Interviewer: The target is a KilA-N DNA-binding domain-containing protein from Bacteroidota: MKGKIIQEKIFSIRGQQVILDKDLAELYQISLSQLHQQVQRNIKRFPKNFMFQLTAQEWNALKGGDQKLPFAFTEHGVAMLSSVLNSAPAIHMNRNIIRELVSSEFFKGCP

The starting design is a 78-residue minibinder: SMSEEELEELLEELKGMSLLGIVLEKDKVFERYENEMEEIKANYGGAELEAKAKALDESTQKIMDVFQDAIYAKGMSQ

In silico complex, binder last:
């Protein structure tokens, strides 16, 4: 059950498997504002290959309807985010998220 | 609490693990912290509780910083 829910939130962007900030906040049961605050507090821990903001073109291709461009997190970005969050529910969910990012159909198809 | 040498050894050990392996070990450290904090709250009060909780927080944060460093290094090695 949890694996299928998480897999539905994984996108391939810039040749990387990512999950969006809003979806991560939902999975971690925190607000998007709280997630962004923790990222900003620890911004040096999130280089571009961990987290990046989508372009308008990328967001439009995902059928995004608003002007707010989300941040995307790679498997390393998700691992770092979980390590800066200080709550047990986030930590337990993080195991599932990283497991799915590593085991996704797209990633398994790349030798 | 772990010495600086022990923390450096931990860092090198974690760098040799998969990303999922690093995260699983980090989660075990946090679960241990939660259990120890609950024991402190159940068995102590006042200034003694505050001192023991602070010491646990500080020692655990040093370990968590090592995990963050390992995750960062893992991502930069790709």
């Amino acid at each position: 059950m949890k694996g299928k829910i998480i897999q539905e939130k994984i996108f391939s962007i810039r040749g990387q498997q990512v999950i969006l900030d809003k979806d991560l906040a939902e999975l971690y049961q925190i607000s998007l504002s709280q997630l962004h605050q923790q990222v900003q507090r620890n911004i040096k821990r999130f280089p571009k290959n961990f987290m990046f903001q989508l372009t308008a073109q990328e967001w439009n291709a995902l059928k995004g309807g608003d002007q707010k461009l989300p941040f995307a997190f790679t498997e390393h970005g998700v691992a770092m985010l979980s390590s800066v969050l200080n709550s047990a529910p986030a930590i337990h969910m993080n195991r599932n998220i990283i497991r799915e990012l590593v085991s996704s159909e797209f990633f398994k198809g790349c030798p | 609490s772990m010495s600086e040498e022990e923390l450096e050894e931990l860092l090198e050990e974690l760098k040799g693990m998969s990303l999922l392996g690093i995260v699983l070990e980090k989660d075990k450290v946090f679960e241990r912290y939660e259990n120890e904090m609950e024991e402190i709250k159940a068995n102590y009060g006042g200034a003694e509780l505050e001192a023991k909780a602070k010491a646990l927080d500080e020692s655990t944060q040093k370990i968590m910083d090592v995990f963050q460093d390992a995750i960062y290094a893992k991502g930069m090695s790709q």

Where do they meet?

Designer: The binder's second and third helices cover the target's stretch from Glu75 to Ile98 and a patch around Arg45. Every structure and binding effect here is computed, not measured.

Interviewer: Binder Glu31 forms a salt bridge with target Arg95, and Tyr72 rests on target Arg45 and Pro47. What is the net effect of Glu31Gln with Tyr72Glu?

Designer: A large predicted loss in binding. Gln31 has no lasting contact, while Glu72 pairs with Arg45. That new bridge apparently cannot replace the old one plus the ring's packing.

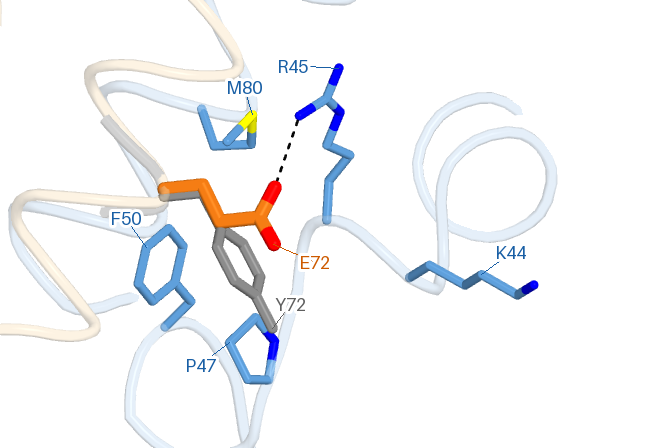
Tyr72Glu near target Arg45 and Pro47, with the old side chain gray, the new one orange and target residues blue. Only one of the repeated predictions is pictured each time, with dashes for its possible hydrogen bonds; the text follows the consensus of the predictions, so the two can differ.

Interviewer: Binder Leu19 touches target Glu75, His76 and Ala79. Does Leu19Arg with Tyr72His retain, exceed or fall short of the starting binding?

Designer: It is predicted to fall far short. The mutant has no reliable placement, so contacts cannot explain why.

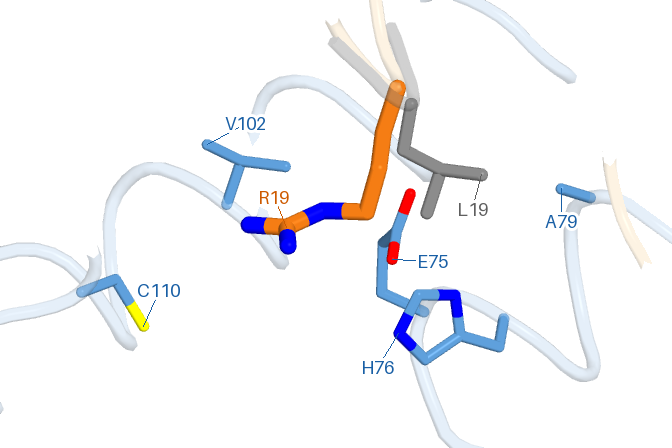
Leu19Arg near target Glu75, His76 and Ala79.

Interviewer: Binder Lys26 lies against target Ser83. Is Leu19Arg with Lys26Leu an improvement?

Designer: No, a large predicted step backward. Arg19 bridges to target Glu75 but leaves Ala79, Leu26 adds target Ser82, and binder Gln78 loses target His76. These contacts don't readily explain so large a drop.

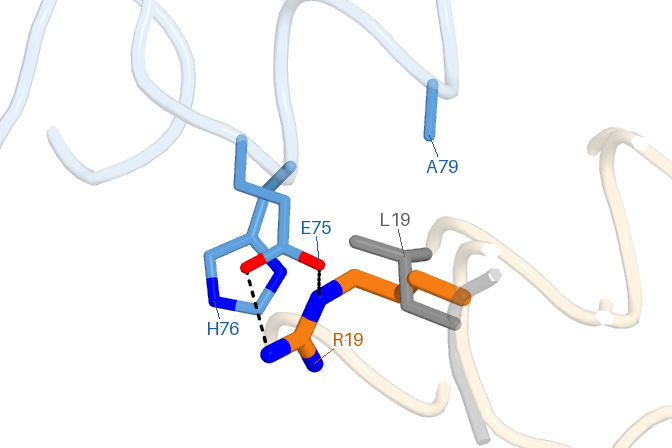
Leu19Arg beside target Glu75, His76 and Ala79.

Interviewer: Binder Gln68 touches target Met80 and hydrogen-bonds to target Arg45 and the Ser83 backbone. Does Lys26Ser with Gln68Met leave affinity intact?

Designer: No, predicted affinity drops. Ser26 only grazes target Ser82. Met68 fills the same site without the amide's hydrogen bonds, which probably contributes.

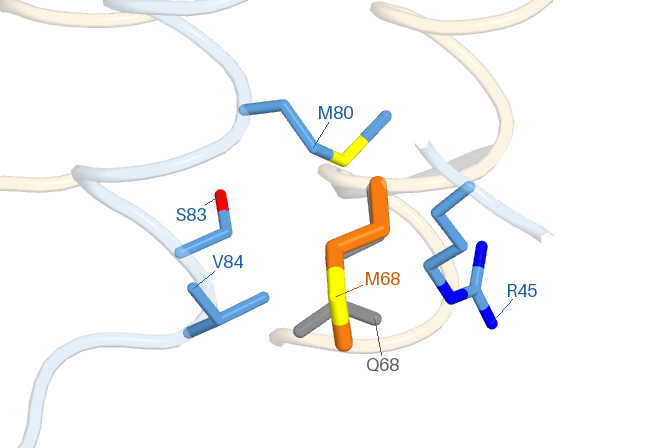
Gln68Met among target Arg45, Met80 and Ser83.

Interviewer: Back to binder Lys26, by target Ser83, and Glu31, paired with target Arg95. Does Lys26Trp with Glu31Asn gain affinity?

Designer: No, predicted affinity is about unchanged, so the starting design stays. Trp26 reaches target Ser82 and Ile91, while Asn31 gives up the salt bridge and brushes target His92. Added packing may offset the lost charge pair.

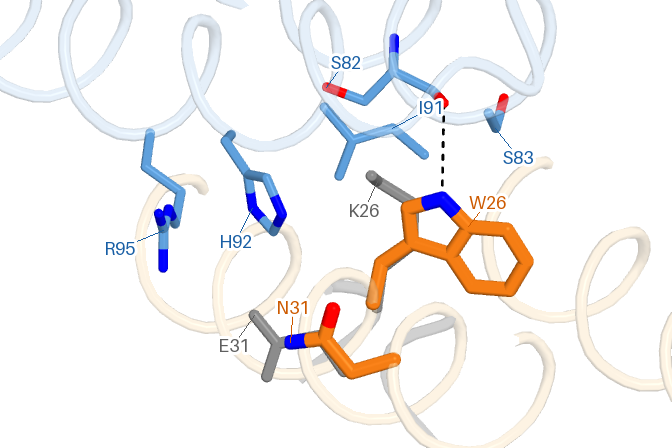
Lys26Trp and Glu31Asn near target Ser82, Ile91 and Arg95.

Interviewer: Binder Val29 has no persistent target contact. What does Val29Ala with Lys26Leu do to affinity?

Designer: It raises predicted affinity, and this mutant becomes the working design. Leu26 spans target Ser82, Ser83 and Ile91, and binder Tyr72 gains target Met80. Leucine plausibly suits this uncharged patch better than lysine, though Ala29, still off the interface, could help indirectly.

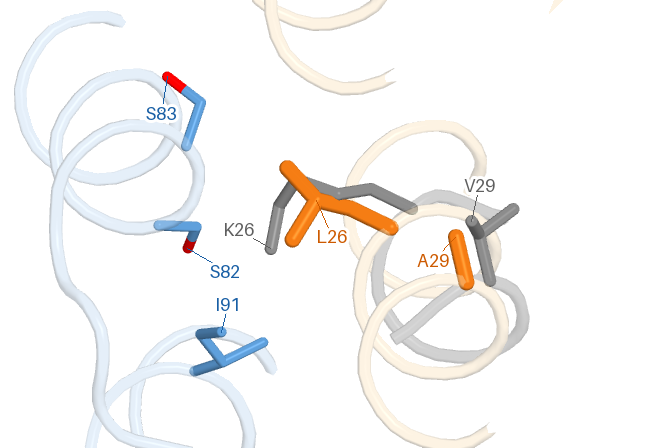
Lys26Leu and Val29Ala, with target Ser82, Ser83 and Ile91.

Interviewer: Binder Leu19 still sits by target Glu75, His76 and Ala79, and Gly75's backbone hydrogen-bonds to target Asn49. What is the net effect of Leu19Arg with Gly75Trp?

Designer: A net gain in predicted binding, and both join the working design. Arg19 pairs with target Glu75, and Trp75 covers target Asn49, Phe50 and His76. The binder shifts: Leu20 and Leu24 reach target Val102, Val23 reaches target Phe107, and Asp27 loses its bridge to target Arg95. Arg19 featured in two losing mutants, so its value may depend on the surrounding residues and this pose.

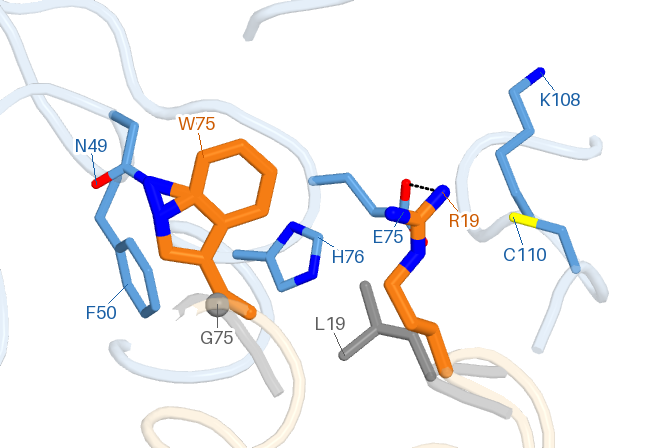
Leu19Arg and Gly75Trp near target Glu75, His76 and Phe50, with the old binder laid onto the new pose.

Interviewer: Binder Tyr33 rests on target Ala88 and Ile91, and Gln68 keeps its hydrogen bonds. How does Tyr33Met with Gln68His compare with the working design?

Designer: Its predicted binding falls far short. Met33 hardly reaches Ile91, His68 keeps only target Met80, and binder Asp69 loses its bridge to target Arg45. Weakening both helices' contacts at once is the likely cost.

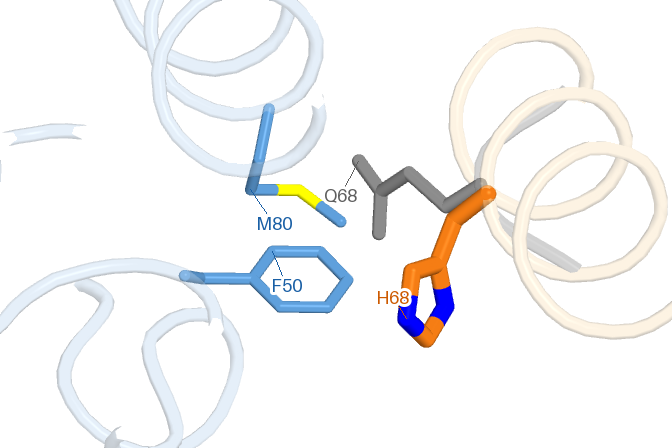
Gln68His near target Phe50 and Met80, with the old binder laid onto the new pose.

Interviewer: Binder Leu26 touches target Ser82 and Ser83, and Phe30 lies against target Ile91, Asn94, Arg95 and Ile98. Is Leu26Gln with Phe30Gln an improvement?

Designer: No, a large step backward in the prediction. No dependable pose emerges, perhaps because two polar amides replace the nonpolar surface facing those isoleucines.

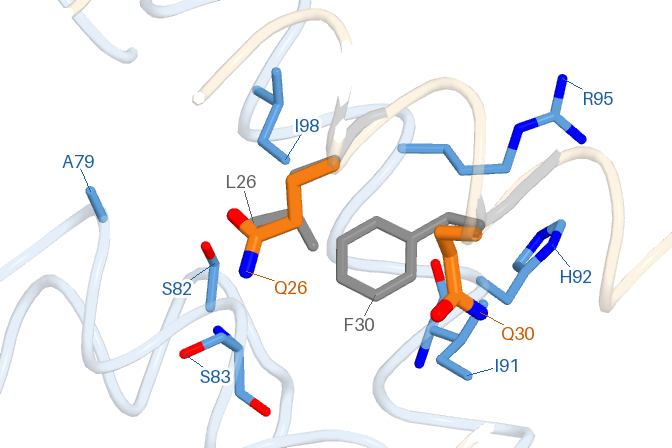
Leu26Gln and Phe30Gln near target Ser82, Ile91 and Ile98, with the mutant laid onto the earlier pose.

Interviewer: Take binder Phe30 again, and Trp75, which covers target Asn49, Phe50 and His76. Does Phe30Tyr with Trp75Gly leave affinity intact?

Designer: Predicted affinity actually increases, and the working design takes both. Tyr30 keeps a ring against target Ile91, Asn94 and Arg95, adds Asn86, and hydrogen-bonds to the target's Ser82 backbone, probably through its hydroxyl. Gly75 regains its backbone bond to Asn49. Either could help, but the tryptophan is evidently dispensable here.

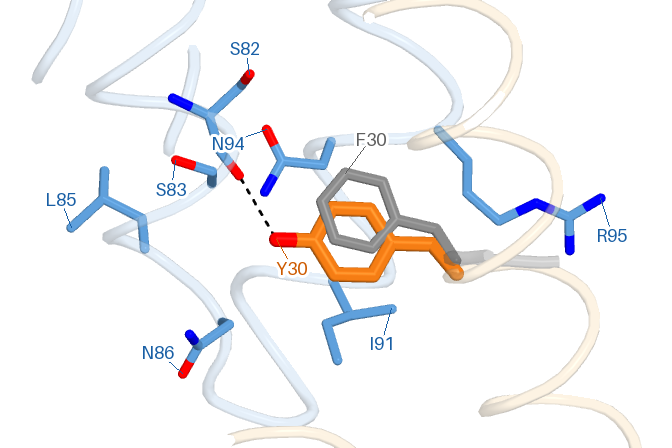
Phe30Tyr among target Ser82, Asn86, Ile91 and Asn94.

Interviewer: Binder Val23 meets target Ile98 and Phe107, and Ile71 meets target Ala79 and Met80. Does Val23Phe with Ile71Met gain affinity?

Designer: No, it sharply reduces predicted affinity. The binder finds no convincing position. A ring may be too bulky for valine's place, but that is conjecture.

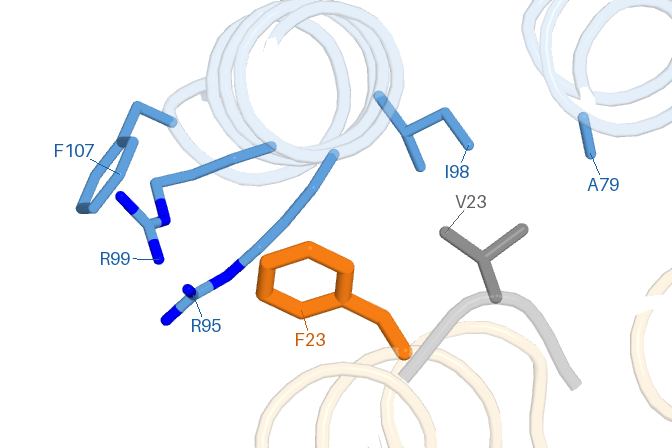
Val23Phe near target Ala79, Ile98 and Phe107.

Interviewer: Binder Asp27 touches target Ile98. Gln68 contacts target Arg45, Met80, Ser83 and Val84, still bonded to the Ser83 backbone. What do Asp27Gly and Gln68Met do to affinity?

Designer: They lower it greatly in the prediction. Met68 again loses the hydrogen bond, Gly27 merely skims target Ile91, and binder Leu20 and Val23 leave target Phe107. Glycine may also loosen the helix.

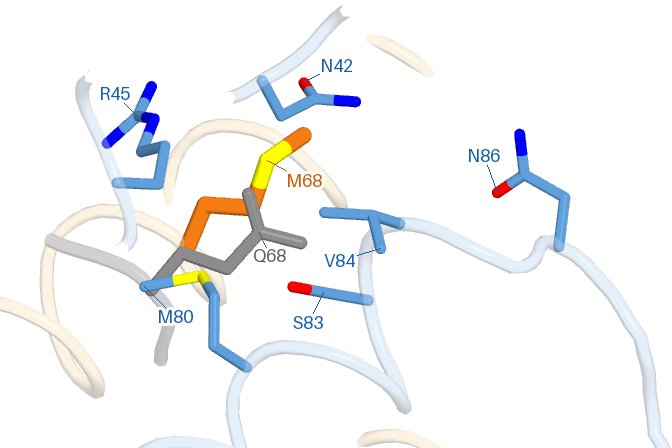
Gln68Met among target Arg45, Met80, Ser83 and Val84.

Interviewer: Binder Ser18, in a loop, touches target Cys110 and Pro111, and Tyr72 lies on target Arg45, Pro47 and Met80. What is the net effect of Ser18Met with Tyr72Phe?

Designer: A large loss in computed binding. Met18 holds no contact, Phe72 loses Met80, and the binder shifts. The tyrosine hydroxyl may matter, although it shows no hydrogen bond to the target and the loop substitution could be responsible.

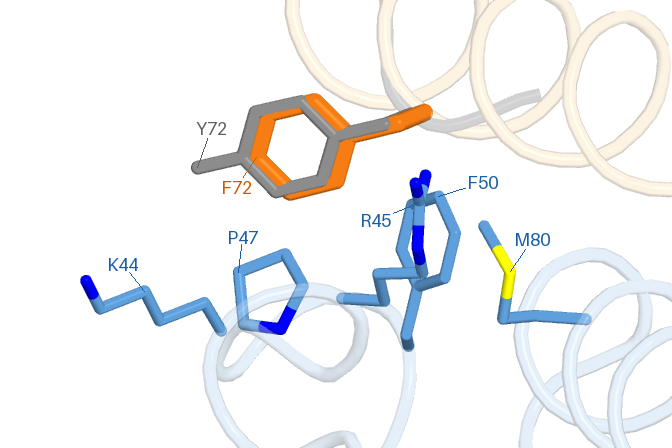
Tyr72Phe near target Arg45, Pro47 and Met80.

Interviewer: Binder Leu26 now contacts target Ser82, Ser83 and Ile98. Does Leu26Val with Ser18Ile match the working design?

Designer: It falls far short in predicted binding. Ile18 leaves the target's tail, and Val26 scarcely reaches the serines. Valine is probably too short, and its branching near the backbone suits helices less well.

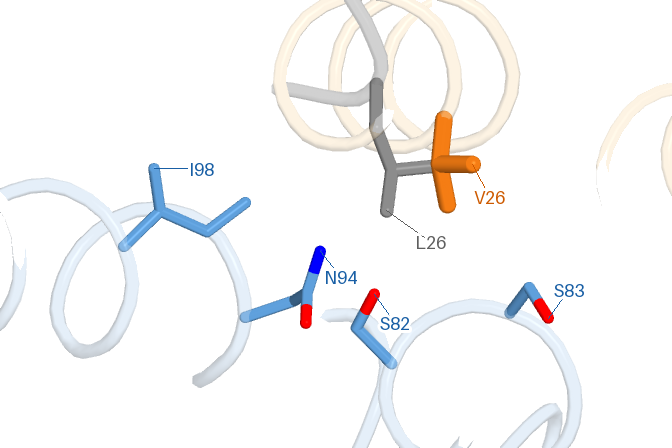
Leu26Val near target Ser82, Ser83 and Ile98.

Interviewer: Binder Tyr30 bonds to the target's Ser82 backbone, and Tyr72 covers the target's Arg45 patch. Is Tyr30Met with Tyr72Leu an improvement?

Designer: No, a large predicted step backward, with no trustworthy pose. Flexible or branched chains presumably cannot replace both flat rings and that hydrogen bond.

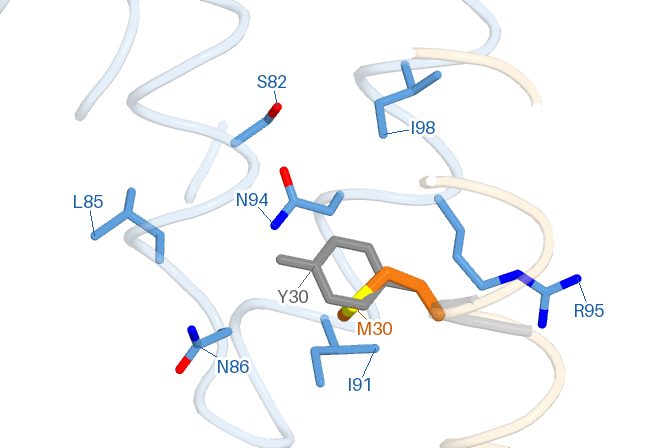
Tyr30Met near target Ser82, Asn86 and Ile91, with the mutant laid onto the earlier pose.

Interviewer: Binder Arg19 bridges to target Glu75 and hydrogen-bonds to target His76, while Phe67 just brushes target Ser83. Does Arg19Tyr with Phe67Ser leave affinity intact?

Designer: No, modelled affinity drops. Tyr19 keeps the His76 bond but not the bridge, and Ser67 stays marginal. The binder shifts, taking Leu20 off target Val102 and Phe107, and Val23 off Phe107. That lost nonpolar packing may be the cost.

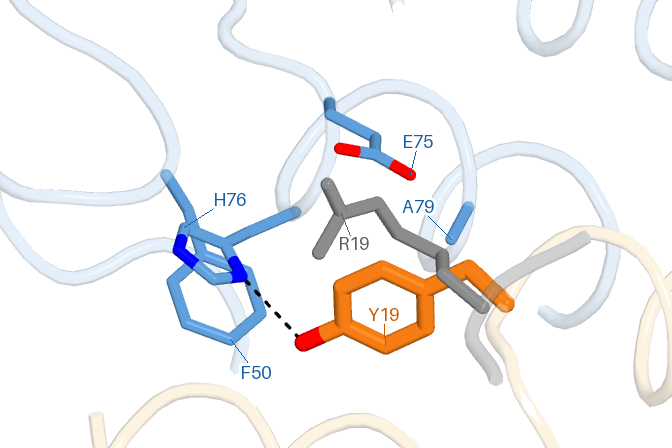
Arg19Tyr near target Glu75, His76 and Ala79, with the old binder laid onto the new pose.

Interviewer: With binder Ser18 on the target's tail and Arg19 paired with target Glu75, does Ser18Leu with Arg19His gain affinity?

Designer: No, predicted affinity is about unchanged, and the working design stays. Leu18 lies along target Gly109, Cys110 and Pro111. His19 hydrogen-bonds to Glu75 and touches target His76 and Phe107. So the salt bridge seems replaceable, at least alongside this extra packing.

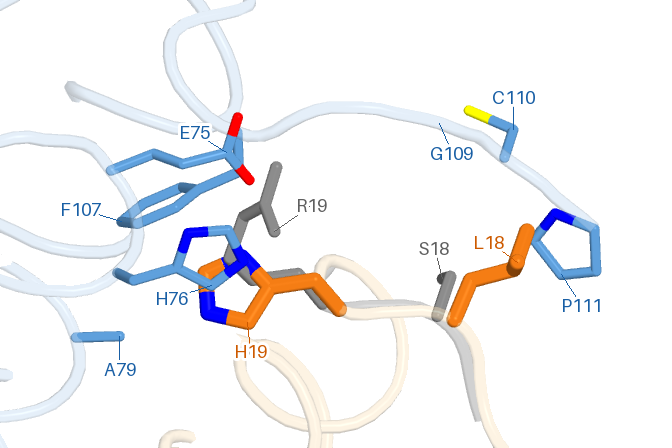
Ser18Leu and Arg19His near target Glu75, Phe107 and Cys110.

Interviewer: Binder Tyr30 and Tyr33 both touch target Ile91, with Tyr30 also bonded to the target's Ser82 backbone. What do Tyr30Trp and Tyr33Phe do to affinity?

Designer: They lower predicted affinity greatly. Trp30 touches target Asn86, Ala88 and Ile91 without that bond, and Phe33 loses steady contact. The binder shifts away from target Val102 and Phe107, possibly to accommodate the larger ring.

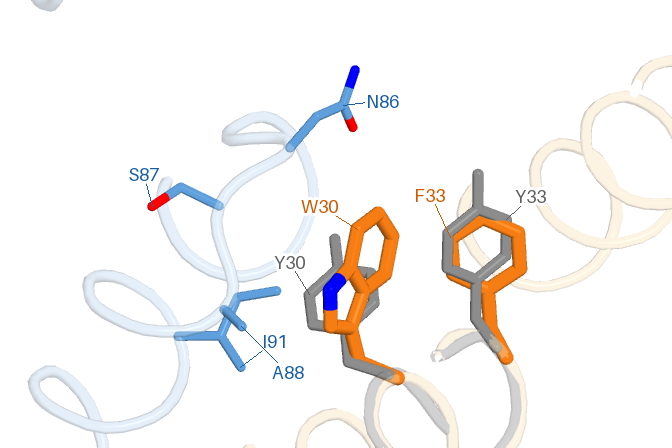
Tyr30Trp and Tyr33Phe near target Asn86, Ala88 and Ile91, with the old binder laid onto the new pose.

Interviewer: Which design is best overall?

Designer: The one carrying Leu19Arg, Lys26Leu, Val29Ala and Phe30Tyr, predicted to bind far better than the start, with a confidently modelled interface: SMSEEELEELLEELKGMSRLGIVLELDKAYERYENEMEEIKANYGGAELEAKAKALDESTQKIMDVFQDAIYAKGMSQ

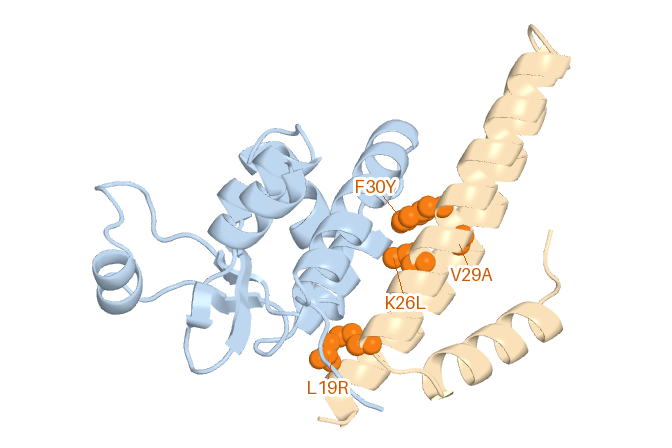
The final complex, target pale blue and binder pale orange, with side chains that differ from the start as orange spheres.

Interviewer: What does this target want from a binder?

Designer: Substitutions came in pairs, so individual roles are inferences. On the second helix, the predictions favor aliphatic residues at 20, 23, 24 and 26, covering target Ile98, Val102, Phe107 and the two serines. They favor tyrosine at 30, bonded to the Ser82 backbone, and at 33, against Ile91. Arginine at 19 complements target Glu75, with histidine a possible alternative, and glutamates at 31 and 34 pair with target Arg95.

On the third helix, they favor Gln68 for its bond to the target's Ser83 backbone, Asp69 opposite Arg45, Ile71 against Ala79 and Met80, and Tyr72 over Arg45 and Pro47. Glycine suffices at 75.

They argue against replacing Gln68 or Tyr72, since every such mutant loses predicted binding. Short or polar residues at 26, loss of the ring at 30, and extra bulk at 23 or 30 also look best avoided.